# Fitting a Nanobody to a CBS Domain: Reading an Interface One Mutant at a Time

## The starting design and how it sits

The target is a CBS domain-containing protein from Actinomycetota; the chain used here may be one domain of it. The binder is a nanobody, a single antibody domain that usually meets its target through three loops, CDR1 to CDR3.

Target sequence: MARVVADATVADAASAMTAIDVGAVVVGDDERPAALISERDVVRVVASGKDPATVWATDVASTKLVWCDAEATIDQVAARMMDRYVRHILVERDGALVGIVSARDLLGVYSAYGADPETDSA

Starting nanobody: EVQLVESGGGLVQAGGSLRLSCAASGSSVEGSLAGWYRQAPGKQRVVVASILSSLGTYYSNSVKGRFTISRDNAKNTVYLQMNSLKPEDTAVYYCWLLRTVHSSYWGQGTQVTVSS

Co-folded model of the target and the binder:
Amino acid sequence: MARVVADATVADAASAMTAIDVGAVVVGDDERPAALISERDVVRVVASGKDPATVWATDVASTKLVWCDAEATIDQVAARMMDRYVRHILVERDGALVGIVSARDLLGVYSAYGADPETDSA
Amino acid sequence: EVQLVESGGGLVQAGGSLRLSCAASGSSVEGSLAGWYRQAPGKQRVVVASILSSLGTYYSNSVKGRFTISRDNAKNTVYLQMNSLKPEDTAVYYCWLLRTVHSSYWGQGTQVTVSS
């Protein structure tokens, strides 16, 4: 699960994104996080001329979070992304975060190398 | 248990056609992201085509215009119609199904060989 601590900088978030090869991370340790910082947020900080190492992730992260249940079908997830105009959906089980799905995952670039569940280990 | 059973592979001359089928059991293709991947000798497994009701179809540039992915929800089956086949299409083709964010399944693969 891709996360940064609540007092992370934008630079910390960018480092986490590259280390895990993801386009967004949640901010904080809560089971149900309230903030998500994305590559677009990082780009916006850089474009504004600010040093990402001096900007808090919480200050630029999105609080417009859209959730789906862990048992939702991928078609239901995709439909919700389209309806809500979001690029990432947080996946919950019993109110707790268990995953994040990106629009890129749903364009058929979801591969055995990036996001396979453990059941593909054979 | 979810099972994906591929069929329709084989040997075909360049310019020919094949239709691959992937019959799913234990999970529904309706509502799932379904697709076909292929792995040529010495290469990585790569996406060929995928289909999802909310997003439509996706094709890699190398097959666009020649291959058509479809599904039949009543038969719980995904198809790949492969036309104008080239030797470069030679690979093991895998059916793939993503039902939920953490529930994905692979078929065992079917060999497609295109002779010149």
């Amino acid at each position: 699960m891709a996360r940064v601590v609540a007092d992370a900088t934008v630079a910390d978030a960018a480092s986490a994104m590259t280390a895990i090869d993801v386009g967004a991370v949640v901010v904080g340790d809560d089971e149900r996080p309230a903030a998500l910082i994305s590559e677009r947020d990082v780009v916006r900080v850089v474009a504004s001329g600010k040093d990402p190492a001096t900007v808090w992730a919480t200050d630029v992260a999105s609080t417009k979070l859209v959730w789906c249940d862990a048992e939702a079908t991928i078609d239901q997830v995709a439909a919700r992304m389209m309806d809500r105009y979001v690029r990432h959906i947080l996946v919950e089980r019993d109110g707790a975060l268990v995953g994040i799905v990106s629009a890129r995952d749903l364009l058929g670039v979801y591969s055995a190398y990036g996001a396979d569940p453990e059941t593909d280990s054979a | 248990e979810v099972q994906l059973v591929e069929s329709g592979g084989g040997l075909v001359q360049a310019g020919g056609s094949l239709r691959l089928s992937c019959a799913a059991s234990g999970s529904s293709v309706e509502g799932s992201l379904a697709g076909w991947y292929r792995q040529a000798p010495g290469k990585q497994r790569v996406v060929v085509a995928s289909i999802l009701s909310s997003l439509g179809t996706y094709y890699s540039n190398s097959v666009k215009g020649r291959f058509t992915i479809s599904r039949d929800n009543a038969k719980n089956t995904v198809y790949l119609q492969m036309n104008s086949l080239k030797p470069e299409d030679t690979a093991v083709y895998y059916c793939w199904l993503l039902r939920t964010v953490h529930s994905s399944y692979w078929g065992q693969g079917t060999q497609v060989t295109v002779s010149s």

Every structure and every binding outcome in these notes is computed, not measured. Residues are numbered sequentially along each chain, not by an antibody scheme.

In the starting model, CDR2 lies along a target helix. Binder L52 packs against target I74 and D75, S54 hydrogen-bonds to D75, and L55 reaches A78, M82 and L106. From CDR1, the backbone of binder G31 bonds to the backbone of I74 and D75. CDR3 covers the neighboring ground: L98 meets I74, R99 and T100 sit by T73 and E71, and V101 packs against strand residues V91 and V101. Framework residue Y37 rests on Y110.

Each mutant below is built from the reference, the best design so far. A mutant predicted to bind better becomes the new reference.

## CDR2 along the helix, with its CDR1 and CDR3 neighbors

The first mutant combines S53D in CDR2 with L98I in CDR3. Binder S53 only grazes target D75, while L98 packs against I74. The S53D, L98I variant shows poorer predicted binding, so the reference stays. The model finds no reliable placement for either new residue. D53 would bring a negative charge toward D75, a plausible problem, but the pair cannot be separated.

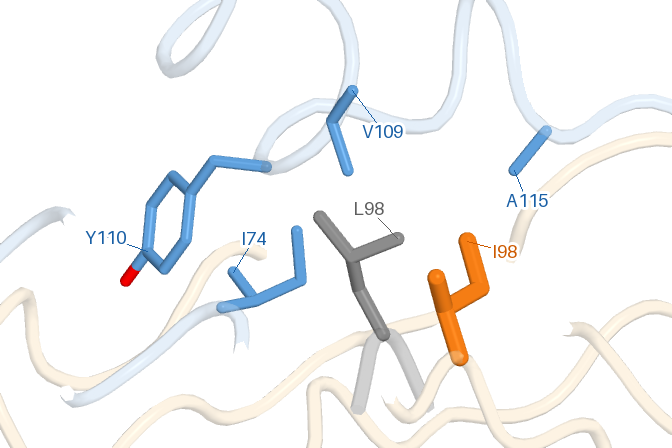
L98I in close-up, with the old side chain gray, the new one orange and target residues I74, V109, Y110 and A115 blue. Dashes in these pictures mark polar contacts in a single prediction; some don't hold up in repeat predictions, and the text doesn't count them.

Next come L52I and L55P, both in CDR2. Binder L52 packs against I74 and D75, and L55 against A78, M82 and L106. L52I, L55P: a far worse binder, by prediction, and the reference is kept. Neither contact set can be placed with confidence. Proline is smaller than leucine and restricts the backbone, which may disturb the loop.

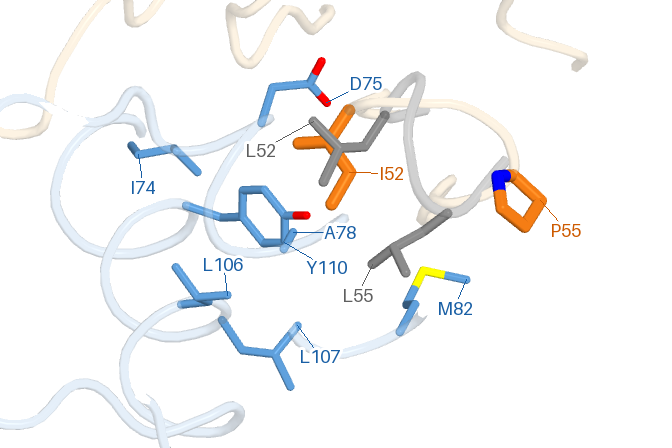
L52I and L55P near target residues I74, D75, A78, M82, L106, L107 and Y110.

The next mutant carries S50E and S53K. Binder S50 has no lasting target contact in the reference, and S53 lightly touches D75. If S50E and S53K are made, binding to the target is likely to be much poorer; neither is carried forward. The modelled interface becomes unreliable. K53 could in principle attract D75, so charge pairing alone does not explain the result.

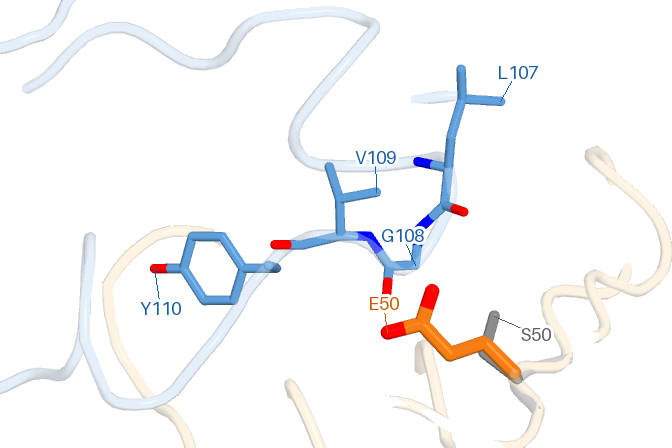
S50E laid onto the earlier design's pose, with target residues L107, G108, V109 and Y110.

Now G31L in CDR1 joins S54Y in CDR2. Binder G31 makes backbone bonds to I74 and D75. S54 bonds to D75 through both backbone and side chain, and also packs on A78. The sequence containing G31L and S54Y is predicted to bind the target much more loosely, leaving the reference in place. No trustworthy pose emerges. Both new side chains are far larger than the old ones, so crowding is a reasonable inference.

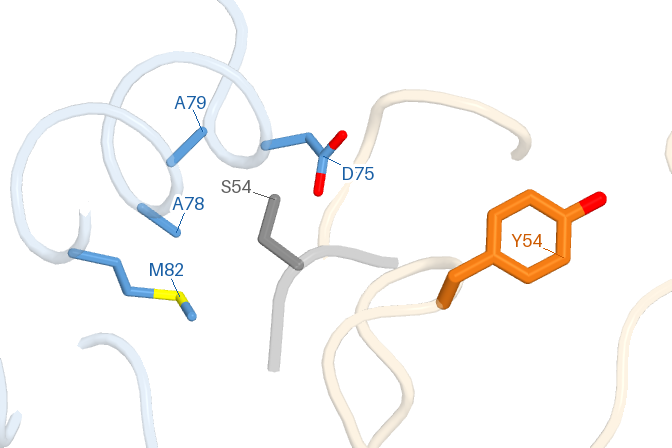
S54Y laid onto the earlier design's pose, beside target residues D75, A78, A79 and M82.

The following mutant trims two neighbors with S54A and L55A. The old S54 holds D75 and touches A78; the old L55 packs against A78, M82 and L106. Here is the call for S54A, L55A: predicted binding is flat, and the reference does not change. A54 keeps its backbone bond to D75 and its packing on A78, whereas A55 has no stable contact. The pose shifts, and binder Y37 gains packing on A112. That gain may offset part of the loss.

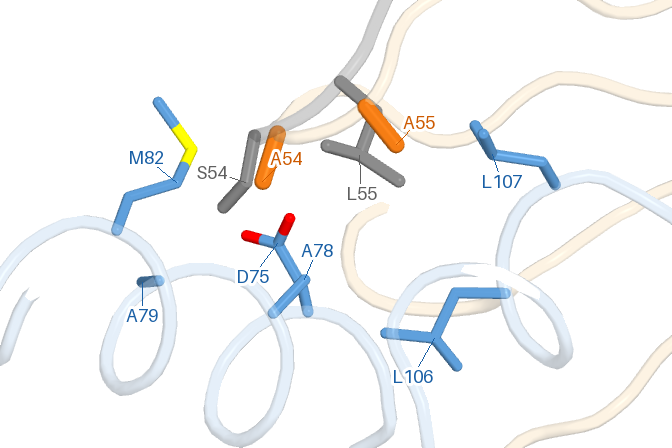
S54A and L55A with target residues D75, A78, A79, M82, L106 and L107.

## The strand-facing side of CDR3 and the loop edges

Attention moves to Y58I in CDR2 and V101A in CDR3. Binder Y58 brushes target L107, while binder V101 packs against V91 and V101. The Y58I, V101A variant is predicted to bind the target far worse, and the reference survives. The new contacts cannot be assigned confidently. Alanine offers less nonpolar surface than valine, which may weaken the strand contact.

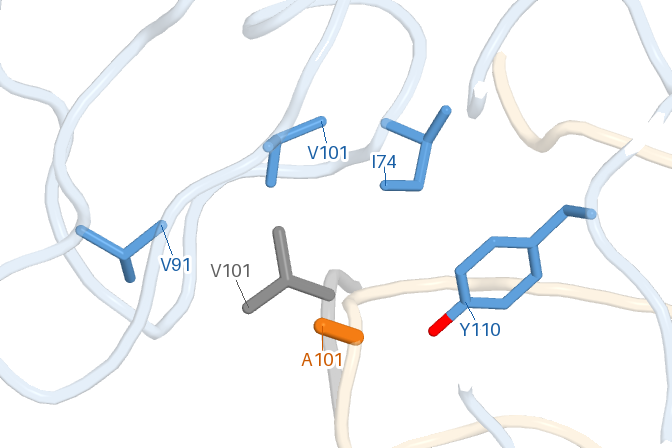
V101A laid onto the earlier design's pose, with target residues I74, V91, V101 and Y110.

The next mutant pairs G31N in CDR1 with H102V in CDR3. Binder G31 supplies the backbone bonds to I74 and D75; H102 lightly touches A70 and R93. The G31N, H102V variant shows far poorer predicted binding and is set aside. Its modelled interface is not dependable. Asparagine adds bulk where glycine has no side chain, a possible cost, though H102V may also contribute.

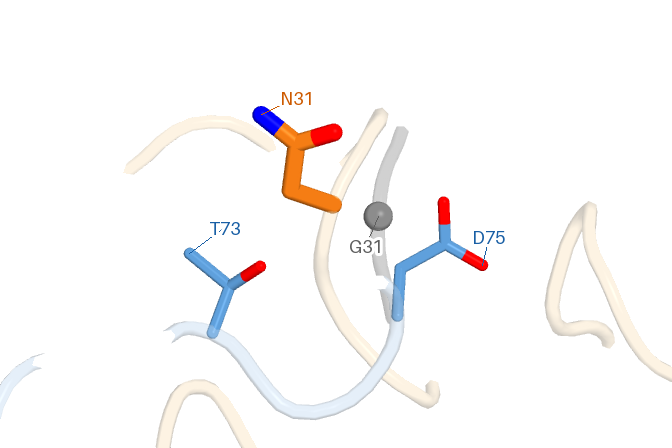
G31N near target residues T73 and D75.

L33I in CDR1 and Y58L in CDR2 follow. Binder L33 makes slight contact with I74 and L106, and Y58 with L107. L33I, Y58L: a much worse binder in the model's estimate, so the reference remains. Neither residue gets a reliable new position. Leucine and isoleucine are equally greasy and similar in size, so these contacts leave the result largely unexplained.

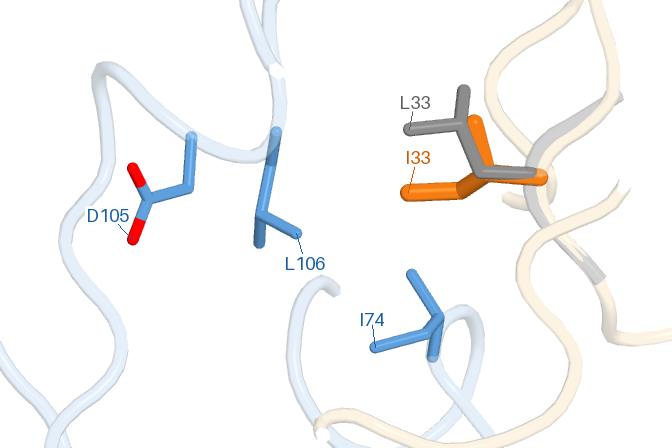
L33I laid onto the earlier design's pose, with target residues I74, D105 and L106.

## The D75 helix and the A70–V91–V98 patch

This mutant makes S54I in CDR2 and H102F in CDR3. Binder S54 bonds to D75 and packs on A78, while H102 only skims A70 and R93. If S54I and H102F are made, binding to the target is likely to be better, and both enter the new reference. I54 keeps the backbone bond to D75, gives up the side-chain bonds, and packs across D75, A78, A79 and M82. F102 now packs on A70, V91 and V98. The pose shifts, and Y37 loses its bond to the backbone of Y110. The added nonpolar contact probably outweighs the lost polar ones, but the two replacements share the credit.

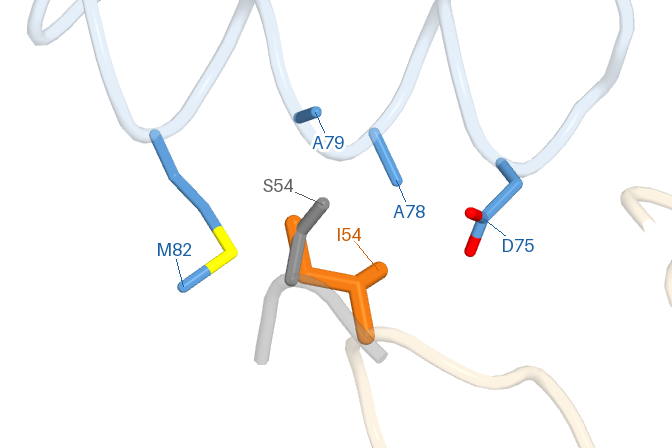
S54I beside target residues D75, A78, A79 and M82.

On this reference, S53E and T57S are made together in CDR2. Binder S53 lies lightly against D75, and the backbone of T57 bonds to Y110. The sequence containing S53E and T57S is predicted to bind the target more tightly and becomes the reference. S57 retains the backbone bond. E53 sits near D75, a like-charge pairing that should be unfavorable, so the contacts do not explain the gain. The pose also shifts.

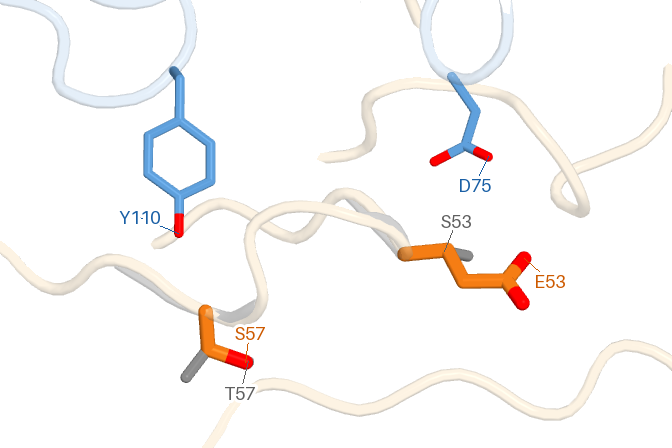
S53E and T57S with target residues D75 and Y110.

The next mutant carries E53G in CDR2 and F102V in CDR3. E53 sits close to D75, and F102 packs on A70, V91 and V98. Here is the call for E53G, F102V: predicted binding is sharply down, and the reference holds. G53 just touches D75, and V102 retains only light contact with A70 and R93 in a shifted pose. Valine's smaller surface probably fills the patch less well than phenylalanine's ring.

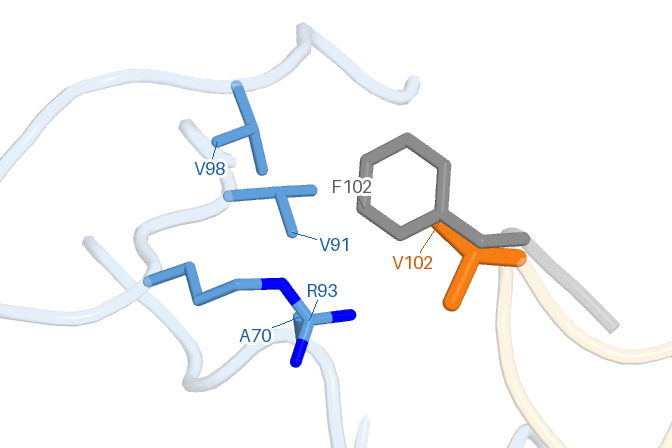
F102V with target residues A70, V91, R93 and V98.

E53G is now paired with L55R. In the current reference, E53 is still near D75, but L55 has moved: it packs on Y110, and its backbone bonds there too. The E53G, L55R variant is predicted to bind the target far worse, so neither replacement is kept. No dependable interface forms. Arginine puts a long, charged chain where a nonpolar one packed, a likely but unisolated cost.

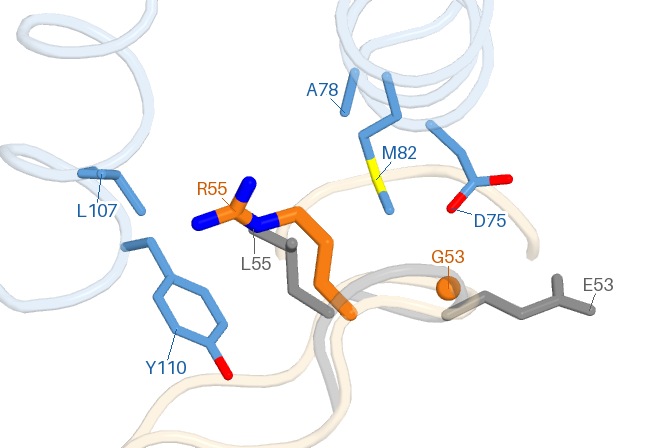
L55R and E53G laid onto the earlier design's pose, with target residues D75, A78, M82, L107 and Y110.

## Around Y110 and along the CDR3 turn

L55P in CDR2 and L98D in CDR3 come next. Binder L55 contacts Y110 through packing and a backbone bond; L98 packs on I74. The L55P, L98D variant shows far poorer predicted binding, and the reference is unchanged. The model cannot settle the interface. Aspartate places a charge against nonpolar I74, which plausibly hurts.

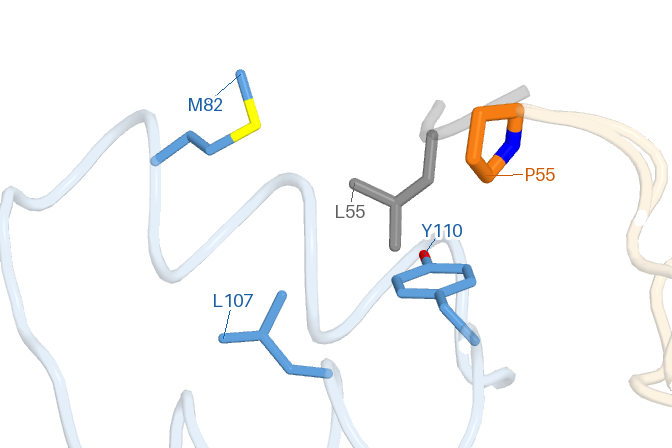
L55P near target residues M82, L107 and Y110.

The next mutant has S50T in CDR2 and R99H in CDR3. The side chain of S50 now bonds to the backbone of Y110. R99 packs on T73 and makes a backbone-to-backbone bond with I74. S50T, R99H: a better binder, by prediction, and the new reference. T50 keeps the bond and adds packing on Y110; H99 keeps the backbone bond but loses the T73 packing. Threonine's extra methyl group may help, though the effect of R99H is not isolated.

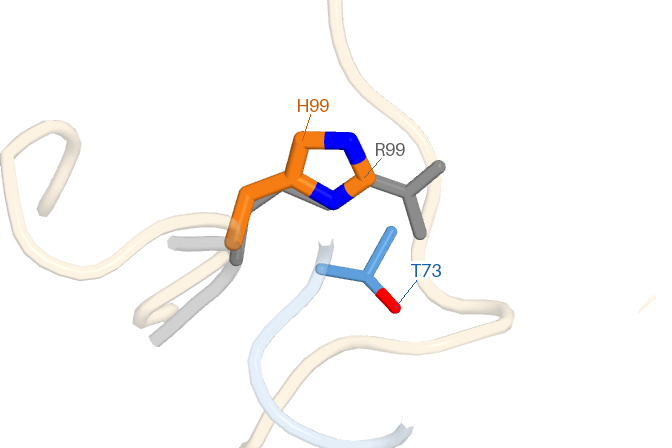
R99H near target residue T73.

S57R in CDR2 is then combined with T100E in CDR3. The backbone of S57 bonds to Y110, and T100 packs on E71. If S57R and T100E are made, binding to the target is likely to be much poorer, and the reference stands. The new residues have no reliable pose. E100 would put a second negative charge near E71, a probable source of repulsion.

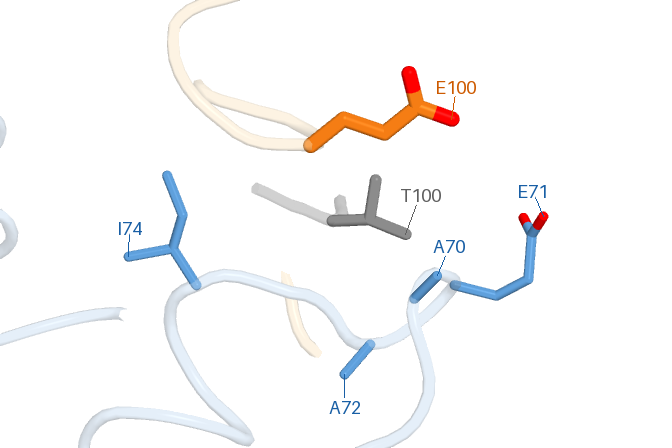
T100E with target residues A70, E71, A72 and I74.

The next pair is Y58T in CDR2 and F102T in CDR3. Y58 now packs on Y110 and S111 and bonds to the backbone of S111, while F102 covers A70, V91 and V98. The sequence containing Y58T and F102T is predicted to bind the target far more loosely, and the reference is retained. T58 only grazes L107 and G108; T102 does the same at A70 and R93. The pose shifts, costing V47 its packing on A112, T50 its bond to Y110 and L52 its packing on Y110. Losing two aromatic side chains likely removes much of the packing.

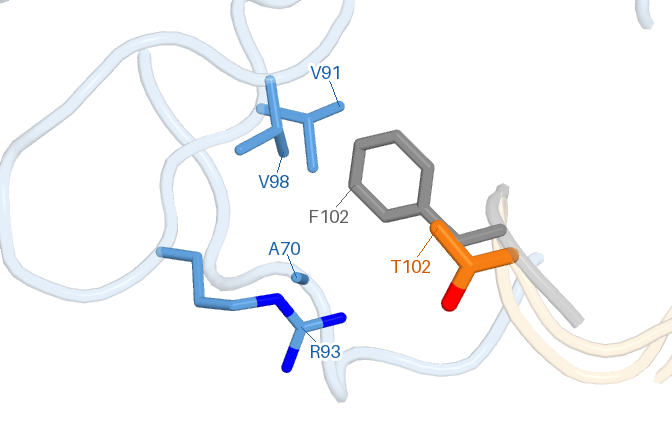
F102T with target residues A70, V91, R93 and V98.

## The overall best design

The overall best is the reference carrying S50T, S53E, S54I, T57S, R99H and H102F. It is predicted to bind far better than the starting design, with moderate confidence in its modelled interface.

Final nanobody: EVQLVESGGGLVQAGGSLRLSCAASGSSVEGSLAGWYRQAPGKQRVVVATILEILGSYYSNSVKGRFTISRDNAKNTVYLQMNSLKPEDTAVYYCWLLHTVFSSYWGQGTQVTVSS

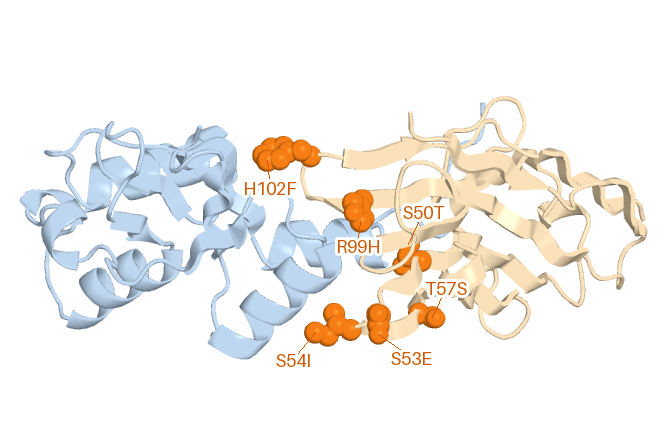
The whole final complex, with the target pale blue, the binder pale orange and the side chains that differ from the start shown as orange spheres.

## What this target wants from a binder

The predictions favor a nonpolar CDR2 surface along the target helix. At binder position 54, isoleucine reaches D75, A78, A79 and M82 while its backbone still holds D75. Alanine is tolerated in a paired mutant, but tyrosine appears in a much weaker one. Leucine at 52 and 55 remains the safer choice: alanine at 55 is neutral alongside S54A, whereas proline and arginine occur only in far weaker pairs.

Around Y110, the predictions favor a small hydroxyl residue at 50, a small residue at 57 and tyrosine at 58. Glutamate at 50, arginine at 57, and isoleucine, leucine or threonine at 58 all appear in far poorer mutants, though never alone.

In CDR3, phenylalanine at 102 suits the patch of A70, V91 and V98; valine and threonine accompany large predicted losses. Keep leucine at 98 against I74 and valine at 101 against the strands, and avoid a negative charge at 100 beside E71. Histidine at 99 is acceptable in its successful pair. In CDR1, glycine at 31 preserves the backbone bonds to I74 and D75, and leucine at 33 is worth keeping.

Position 53 calls for caution. Glutamate belongs to a better mutant despite sitting near D75, while aspartate, lysine and glycine belong to worse ones. Because every mutant changes two residues, these are preferences to test, not isolated effects.